Engineer: How does a small helical protein grip a surface where leucines, isoleucines and phenylalanines lie among charged side chains? It has to cover the greasy parts without stranding a charge away from water. That is the problem this site on carboxylesterase YbfK poses for an 83-residue minibinder.

The target is: MLGAFTDRKAQERYFAVYAEVLRKWPVPAEELDIPTKFGPTRVRRSGPEHGSPIVLLHGVMGSSLSWYPHLAELAAHHPVYAVDSIGEPGHSVETASASTDDDLAEWLSEVLAALGQEKAYLAGVSRGGYLALNLATRSADRIAGVIGLEPAGFAEINVPKFLLWSLREICLWLLPSAIQRRIVAGDPAVRRTLRPLLFASMKYQARLPPQHVFTDDDLRAIEVPVCLVLGERSHIHRAREVAARVAKLNPRISTEIVPKTSHALTLQQPDLITTLVLDFVEADPA

The starting binder is: MSEKNKAKLAFLDRMFDLHEEYSKAILNKVFNPEKYAKELIEVLKKLRKHAKKLREKVKELPPEEDMDEAIKEFLEDLDDDFK

The two are predicted to dock like this:
């Protein structure tokens, strides 16, 4: 099943909201439509021509616009490429099914190849981290390093815990700013800005390949630097268990455990996340 | 019932409706719903029990009192279910 909105009205509302949220993009941008085997992929490029390139991959039901709070700082000294992932809502259009992890790796490889950059750092949130790591387990050709922000792929997702966590998140997304400030860290204006886009994205239907847990051999195969940024209170994995596991498997994989932080770490700790991404990219400049 | 309390209940209805829609969207995208169907039914029953409790508490609030403590208590009750 190719990704699509439930009807044309849902699609029109989504893109109207997308355009409104895009006005919050804090820097000049160039929009690229990269042809791939699975359909054209929208990439939003910001920042200078030179510097270590950074490719940003959003989580499920997100878009390139999820990164708007981080762009001014990331793009100050680096070319930044924010991707609307194939099979998700946004301006990328799935015209052939990316139905396997091999397909997803091929898709992302085609996107990277078209950027005119020899290698890029990949920063991915949740499923975006899974997409980046999935490619990194298969090929290092265009990857300088991967920083995974609460990446999927390290434990089976517990559906009951996901449903309870997501109810808390929907509640937070609807609450007034003053109340949010009393309950959770981060800037409530970001949730308020992204809220209409999140809710409109719920009308987009797709079947993505199931996210598997990376095997030990998968993780051993990674030949580029990797940093996993893990929330201490994450519901999708146990941060200390992930850190202990990868430390035994591959010295190229480092971890950062962020205290008092859930799976929503980019919303809860936006400045720290930007700092961690920049520290990672700048620690071994090309 | 006061207009203020009607507004509080409308917020709760919207919150639970959106959570159901979000949950369906995510489960259809990234989970195998056949594998999780039984667990989903049990979690939804539990969530409906908590939602009913919260809704009744909000109905009992004085009109000028906000929902903040009721929502905080509700979220704490949900956290306890993760133990």
């Amino acid at each position: 099943m190719l990704g699509a909105f439930t009807d044309r009205k849902a699609q029109e509302r989504y893109f109207a909201v997308y355009a409104e949220v895009l006005r919050k993009w804090p820097v000049p941008a160039e929009e690229l439509d990269i042809p791939t085997k699975f359909g054209p992929t929208r990439v939003r490029r910001s920042g200078p021509e030179h510097g270590s390139p950074i490719v940003l991959l959003h989580g499920v039901m997100g878009s390139s616009l999820s990164w708007y709070p981080h762009l001014a700082e990331l793009a100050a000294h680096h070319p930044v490429y924010a991707v609307d992932s194939i099979g998700e809502p946004g301006h990328s259009v799935e015209t052939a099914s990316a139905s396997t992890d091999d397909d997803l790796a091929e898709w992302l490889s085609e996107v990277l190849a078209a950027l005119g950059q020899e290698k890029a750092y990949l920063a991915g949130v949740s499923r975006g981290g899974y997409l980046a790591l999935n490619l990194a387990t298969r090929s290092a050709d265009r990857i300088a390093g991967v920083i995974g922000l609460e990446p999927a792929g390290f434990a089976e997702i517990n559906v009951p815990k996901f449903l309870l966590w997501s109810l808390r998140e929907i509640c937070l997304w609807l609450l007034p700013s003053a109340i949010q400030r009393r309950i959770v860290a981060g800037d409530p204006a970001v949730r308020r800005t992204l809220r209409p886009l999140l809710f409109a994205s719920m009308k987009y239907q797709a079947r993505l390949p199931p996210q598997h847990v990376f095997t030990d051999d998968d993780l051993r195969a990674i030949e580029v630097p990797v940093c996993l940024v893990l929330g201490e209170r994450s519901h999708i994995h146990r941060a200390r268990e992930v850190a202990a596991r990868v430390a035994k498997l591959n010295p190229r994989i480092s971890t950062e455990i962020v205290p008092k932080t859930s799976h929503a770490l980019t919303l809860q700790q936006p400045d720290l996340i930007t700092t961690l991404v920049l520290d990672f990219v700048e620690a071994d400049p090309a | 019932m006061s207009e203020k309390n009607k507004a509080k209940l409308a917020f709760l209805d919207r919150m639970f409706d959106l959570h159901e829609e979000y949950s369906k969207a995510i489960l259809n995208k990234v989970f195998n719903p056949e594998k999780y169907a039984k667990e989903l039914i049990e979690v939804l029953k539990k969530l409906r029990k908590h939602a009913k409790k919260l809704r009744e508490k909000v109905k009992e609030l004085p009109p000028e009192e906000d929902m903040d403590e009721a929502i905080k208590e509700f979220l704490e009750d949900l956290d306890d279910d993760f133990k």

Analyst: Every structure here, and every verdict on whether a swap strengthens, weakens or maintains binding, is computed rather than measured.

Engineer: The first round is E21R, in the binder's helix 1. What happens?

Analyst: Predicted affinity is about the same, so the start remains the working design. E21 lies against target M202 and forms a salt bridge with K203, whereas arginine puts a like charge beside that lysine. The salt bridge seems to contribute little.

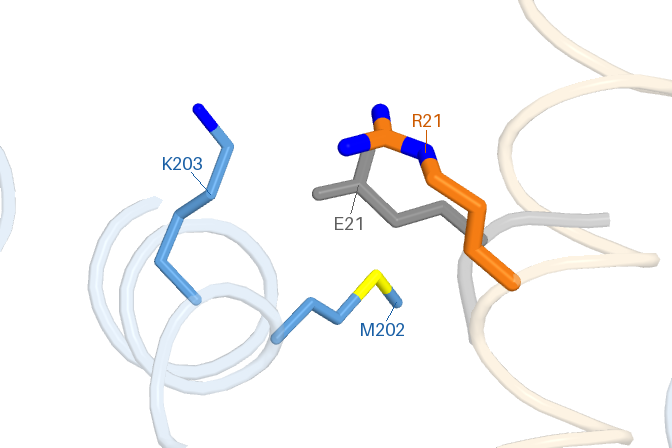
E21R beside target M202 and K203, with the old side chain gray, the new one orange and target residues blue. Throughout, dashed lines are the polar contacts of just the one model drawn; the text follows the consensus of the predictions, so the two can differ.

Engineer: What about Y36D in helix 2 with D68T in helix 3?

Analyst: The pair is predicted to strengthen binding, and both swaps are kept. Position 36 loses most of its contact with target V159. T68 still touches target I179 and replaces a salt bridge to R182 with a hydrogen bond. Binder D66 now pairs with that arginine, while binder I71 and K72 reach target I183. This rearrangement may explain the gain, though the round cannot separate the swaps.

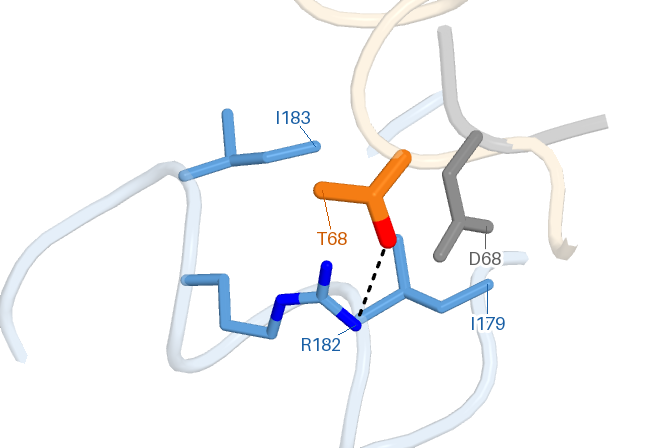
D68T with target I179, R182 and I183.

Engineer: How does L47F, in helix 2, fare?

Analyst: Predicted affinity is higher, and F47 joins the working design. The leucine touched target L164, while the phenylalanine meets L167 and C171. The binder also shifts: its F11 trades target L174 for P176, and its M15 trades C171 for L175. The larger ring plausibly seats the binder better on this nonpolar stretch.

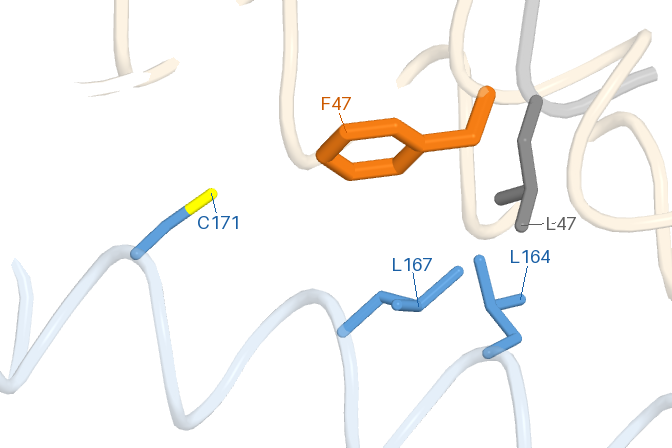
L47F with target L164, L167 and C171.

Engineer: And E21D and Y22K in helix 1, together with F74R in helix 3?

Analyst: That design is far less likely to bind, by the model, and is dropped. It has no reliable placement on the target, so only the old contacts can be read. Binder Y22 covered target F199 and M202, F74 rested on target C171, and E21 only grazed target K203. Replacing aromatic rings with charges against nonpolar surface is a likely cause, but no single swap can be blamed.

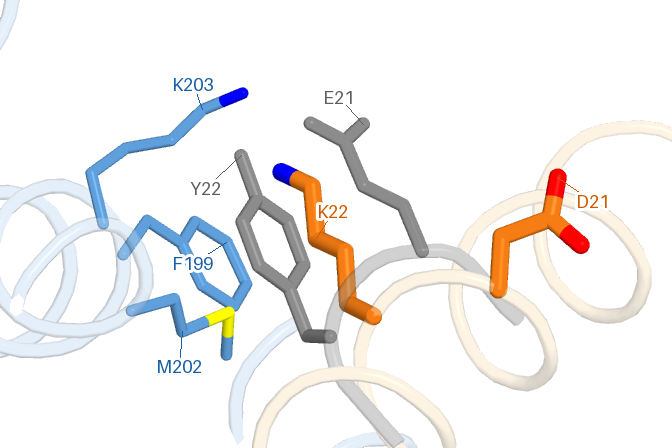
Y22K and E21D with target F199, M202 and K203.

Engineer: What does L27S do in helix 1?

Analyst: It is predicted to weaken binding, so L27 stays. Leucine sits against target L163, which serine scarcely reaches. A small polar side chain probably leaves that greasy spot poorly covered.

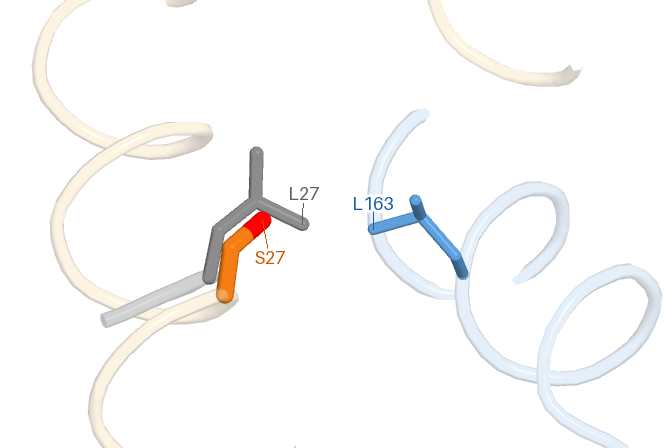
L27S with target L163.

Engineer: Suppose helix 2 takes D36N?

Analyst: Predicted affinity is essentially unchanged, and D36 stays. Both side chains touch target V159, suggesting that the negative charge matters little here.

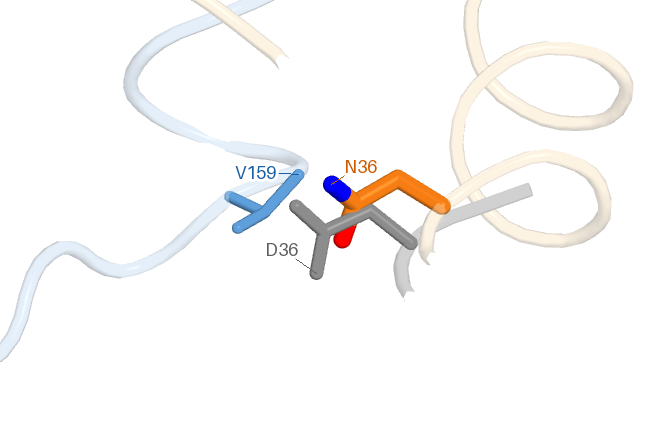
D36N with target V159.

Engineer: What comes of H19A, in helix 1?

Analyst: The model makes this variant more likely to bind, and it becomes the working design. Histidine lay against target L167, I170 and C171 and hydrogen-bonded to the L167 backbone. Alanine only brushes them, but its neighbours adjust: binder M15 gains target C171, L18 gains F199, and Y22 moves from F199 to M61, although binder I26 loses I170 and M202. Perhaps accommodating a bulky, polar ring cost more than its hydrogen bond returned.

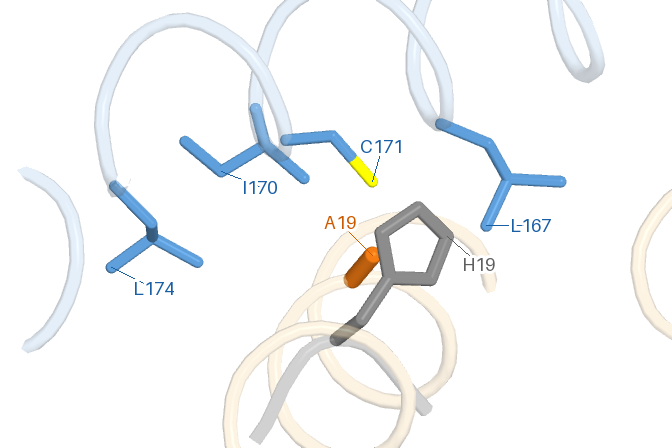
H19A with target L167, I170, C171 and L174.

Engineer: This round has a swap in each helix: S23M, V43W and L78F. What is the result?

Analyst: Predicted affinity is lower, and none is kept. M23 adds target L163 to its L167 contact, W43 exchanges target L163 for K161, and F78 adds target L164 alongside R168. Elsewhere, binder K29 loses its backbone hydrogen bond to target L208, and binder Y22 leaves S166. The combined bulk may lift helix 1 out of place, though the individual effects are unresolved.

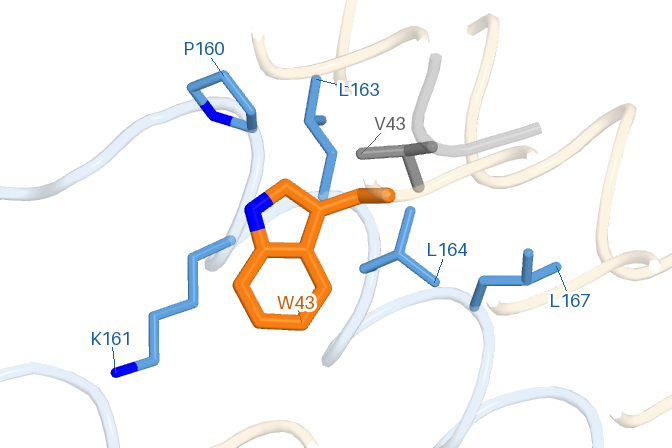
V43W with target P160, K161, L163, L164 and L167.

Engineer: What if D36Y restores the tyrosine in helix 2?

Analyst: Binding is predicted to hold level, so the working design keeps D36. Either residue touches target V159. This suggests that D68T supplied the gain in the second round, although the surrounding sequence has since changed.

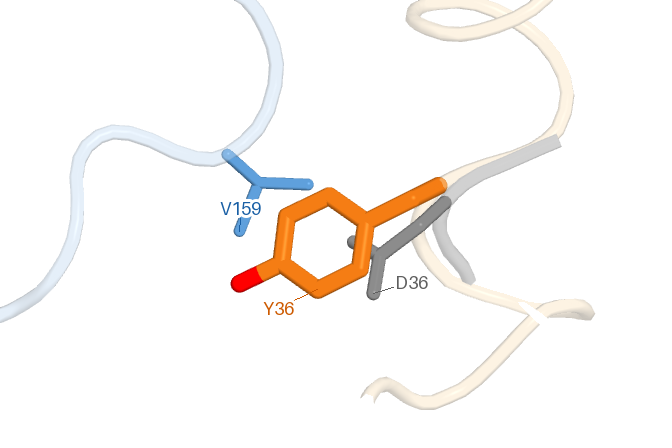
D36Y with target V159.

Engineer: How about L18I, in helix 1?

Analyst: It makes no clear difference to predicted affinity, and L18 remains. Both isomers contact target L174 and F199, so this hydrophobic patch appears to accept either branching pattern.

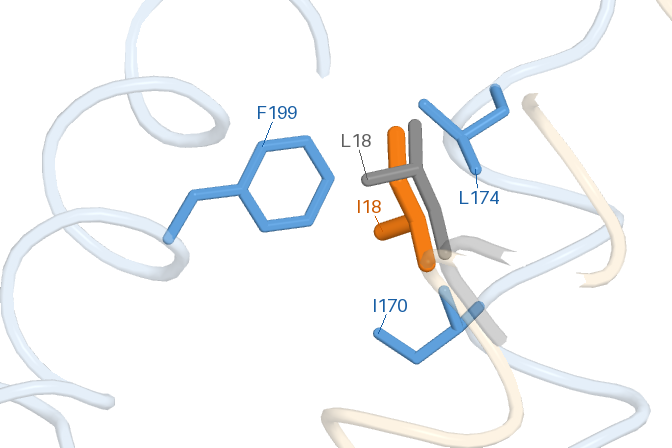
L18I with target I170, L174 and F199.

Engineer: And D79G, in helix 3?

Analyst: The variant is about as likely to bind, by the model, and is not carried forward. Glycine gives up the salt bridge to target R168, while the backbone of binder L75 gains a hydrogen bond to that arginine. This may compensate, or the bridge may be worth little in competition with water.

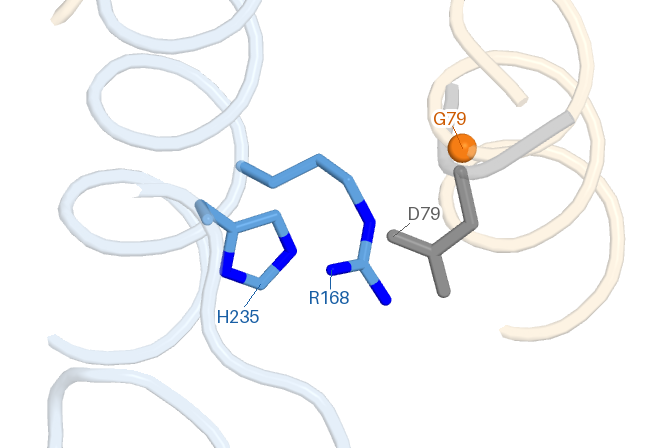
D79G with target R168 and H235.

Engineer: What follows from K29Q in helix 1, combined with D36Y?

Analyst: Predicted affinity stays roughly where it was, and neither swap is adopted. K29 had a salt bridge to target E88 and a backbone hydrogen bond with L208. Glutamine loses these, stays on target M61 and bonds to the backbones of S201 and Y204. Position 36 still touches target V159. One polar arrangement seems able to stand in for another.

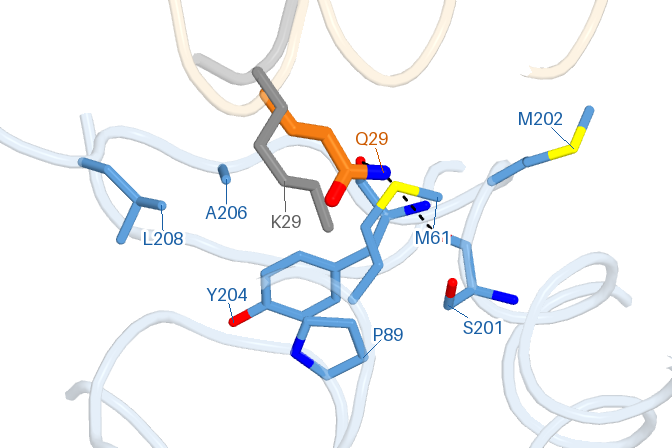
K29Q with target M61, S201, Y204, L208 and nearby residues.

Engineer: Where does D36I leave things?

Analyst: About level in predicted binding, so D36 stays. Isoleucine meets target V159, as aspartate, asparagine and tyrosine do. Matching that valine with a greasy partner apparently earns nothing extra.

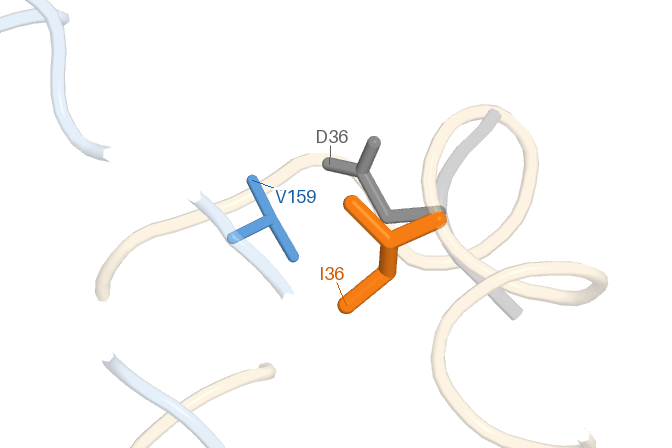
D36I with target V159.

Engineer: What do L18I and S23V do together in helix 1?

Analyst: They are predicted to preserve binding, and the working design is unchanged. I18 keeps the contacts with target L174 and F199. V23 reaches target L163 as well as L167, but binder I26 and L27 lose L163, so the coverage may simply be redistributed.

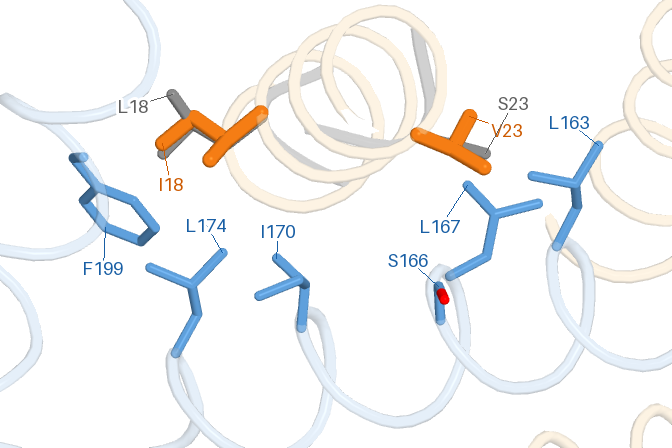
L18I and S23V with target L163, S166, L167, I170, L174 and F199.

Engineer: How does I71M, in helix 3, compare?

Analyst: Predicted affinity is similar, and I71 is retained. Isoleucine spans target L175, I179 and I183, while methionine keeps only L175. The contacts do not explain why that loss is tolerated.

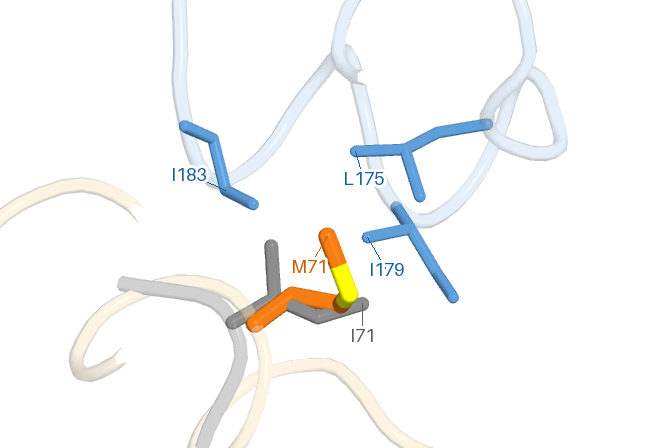
I71M with target L175, I179 and I183.

Engineer: And S23V and D36Y with F82L, in helix 3?

Analyst: Together they are predicted to strengthen binding, and all three enter the working design. L82 keeps the phenylalanine's contacts with target K161 and L164 and adds W165 and H235. V23 adds target L163 as binder I26, F31 and L40 lose it, and Y36 stays on target V159. Since S23V and D36Y appeared in neutral rounds, a better fit at position 82 is a reasonable inference. However, F82L never appears alone, and the swaps may cooperate.

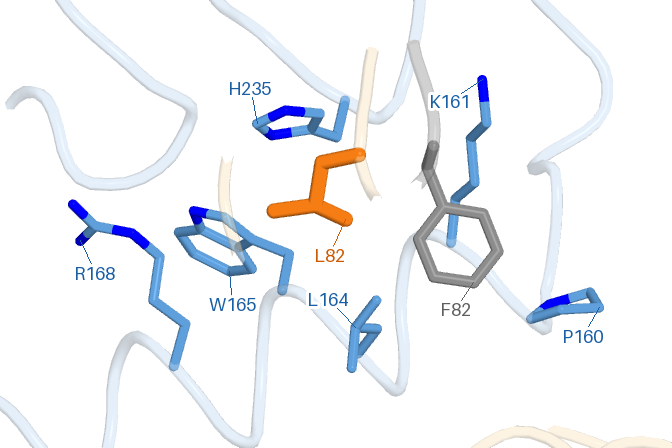
F82L with target P160, K161, L164, W165, R168 and H235.

Engineer: Which design ranks highest overall?

Analyst: That one, with a predicted affinity far higher than the start's and a confidently modelled interface. It carries H19A, S23V, L47F, D68T and F82L, with position 36 back at tyrosine.

Its sequence is: MSEKNKAKLAFLDRMFDLAEEYVKAILNKVFNPEKYAKELIEVLKKFRKHAKKLREKVKELPPEEDMTEAIKEFLEDLDDDLK

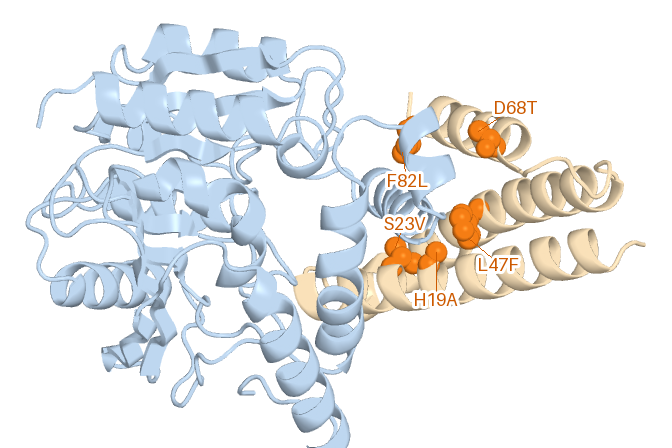
The whole final complex, with the target pale blue, the binder pale orange and side chains that differ from the start as orange spheres.

Engineer: So what does this target want from a binder?

Analyst: The predictions favor broad nonpolar coverage with carefully sized side chains. In binder helix 1, F11, M15 and L18 cover the area around target L174 and L175, Y22 lies among target M61, I170 and M202, and L27 covers target L163. Position 19 does better with alanine than histidine. Phenylalanine at 47 suits target L167 and C171, and F74 also meets C171. Valine at 23, leucine at 82 and threonine at 68, which shares target R182 with binder D66, are favored as parts of combinations.

Binder position 36 accepts varied chemistry, and the salt bridges from 21, 29 and 79 each look dispensable or replaceable. The predictions argue against serine at 27, against adding bulk at 23, 43 and 78 together, and most strongly against the combination that puts charges in place of the aromatic rings at 22 and 74.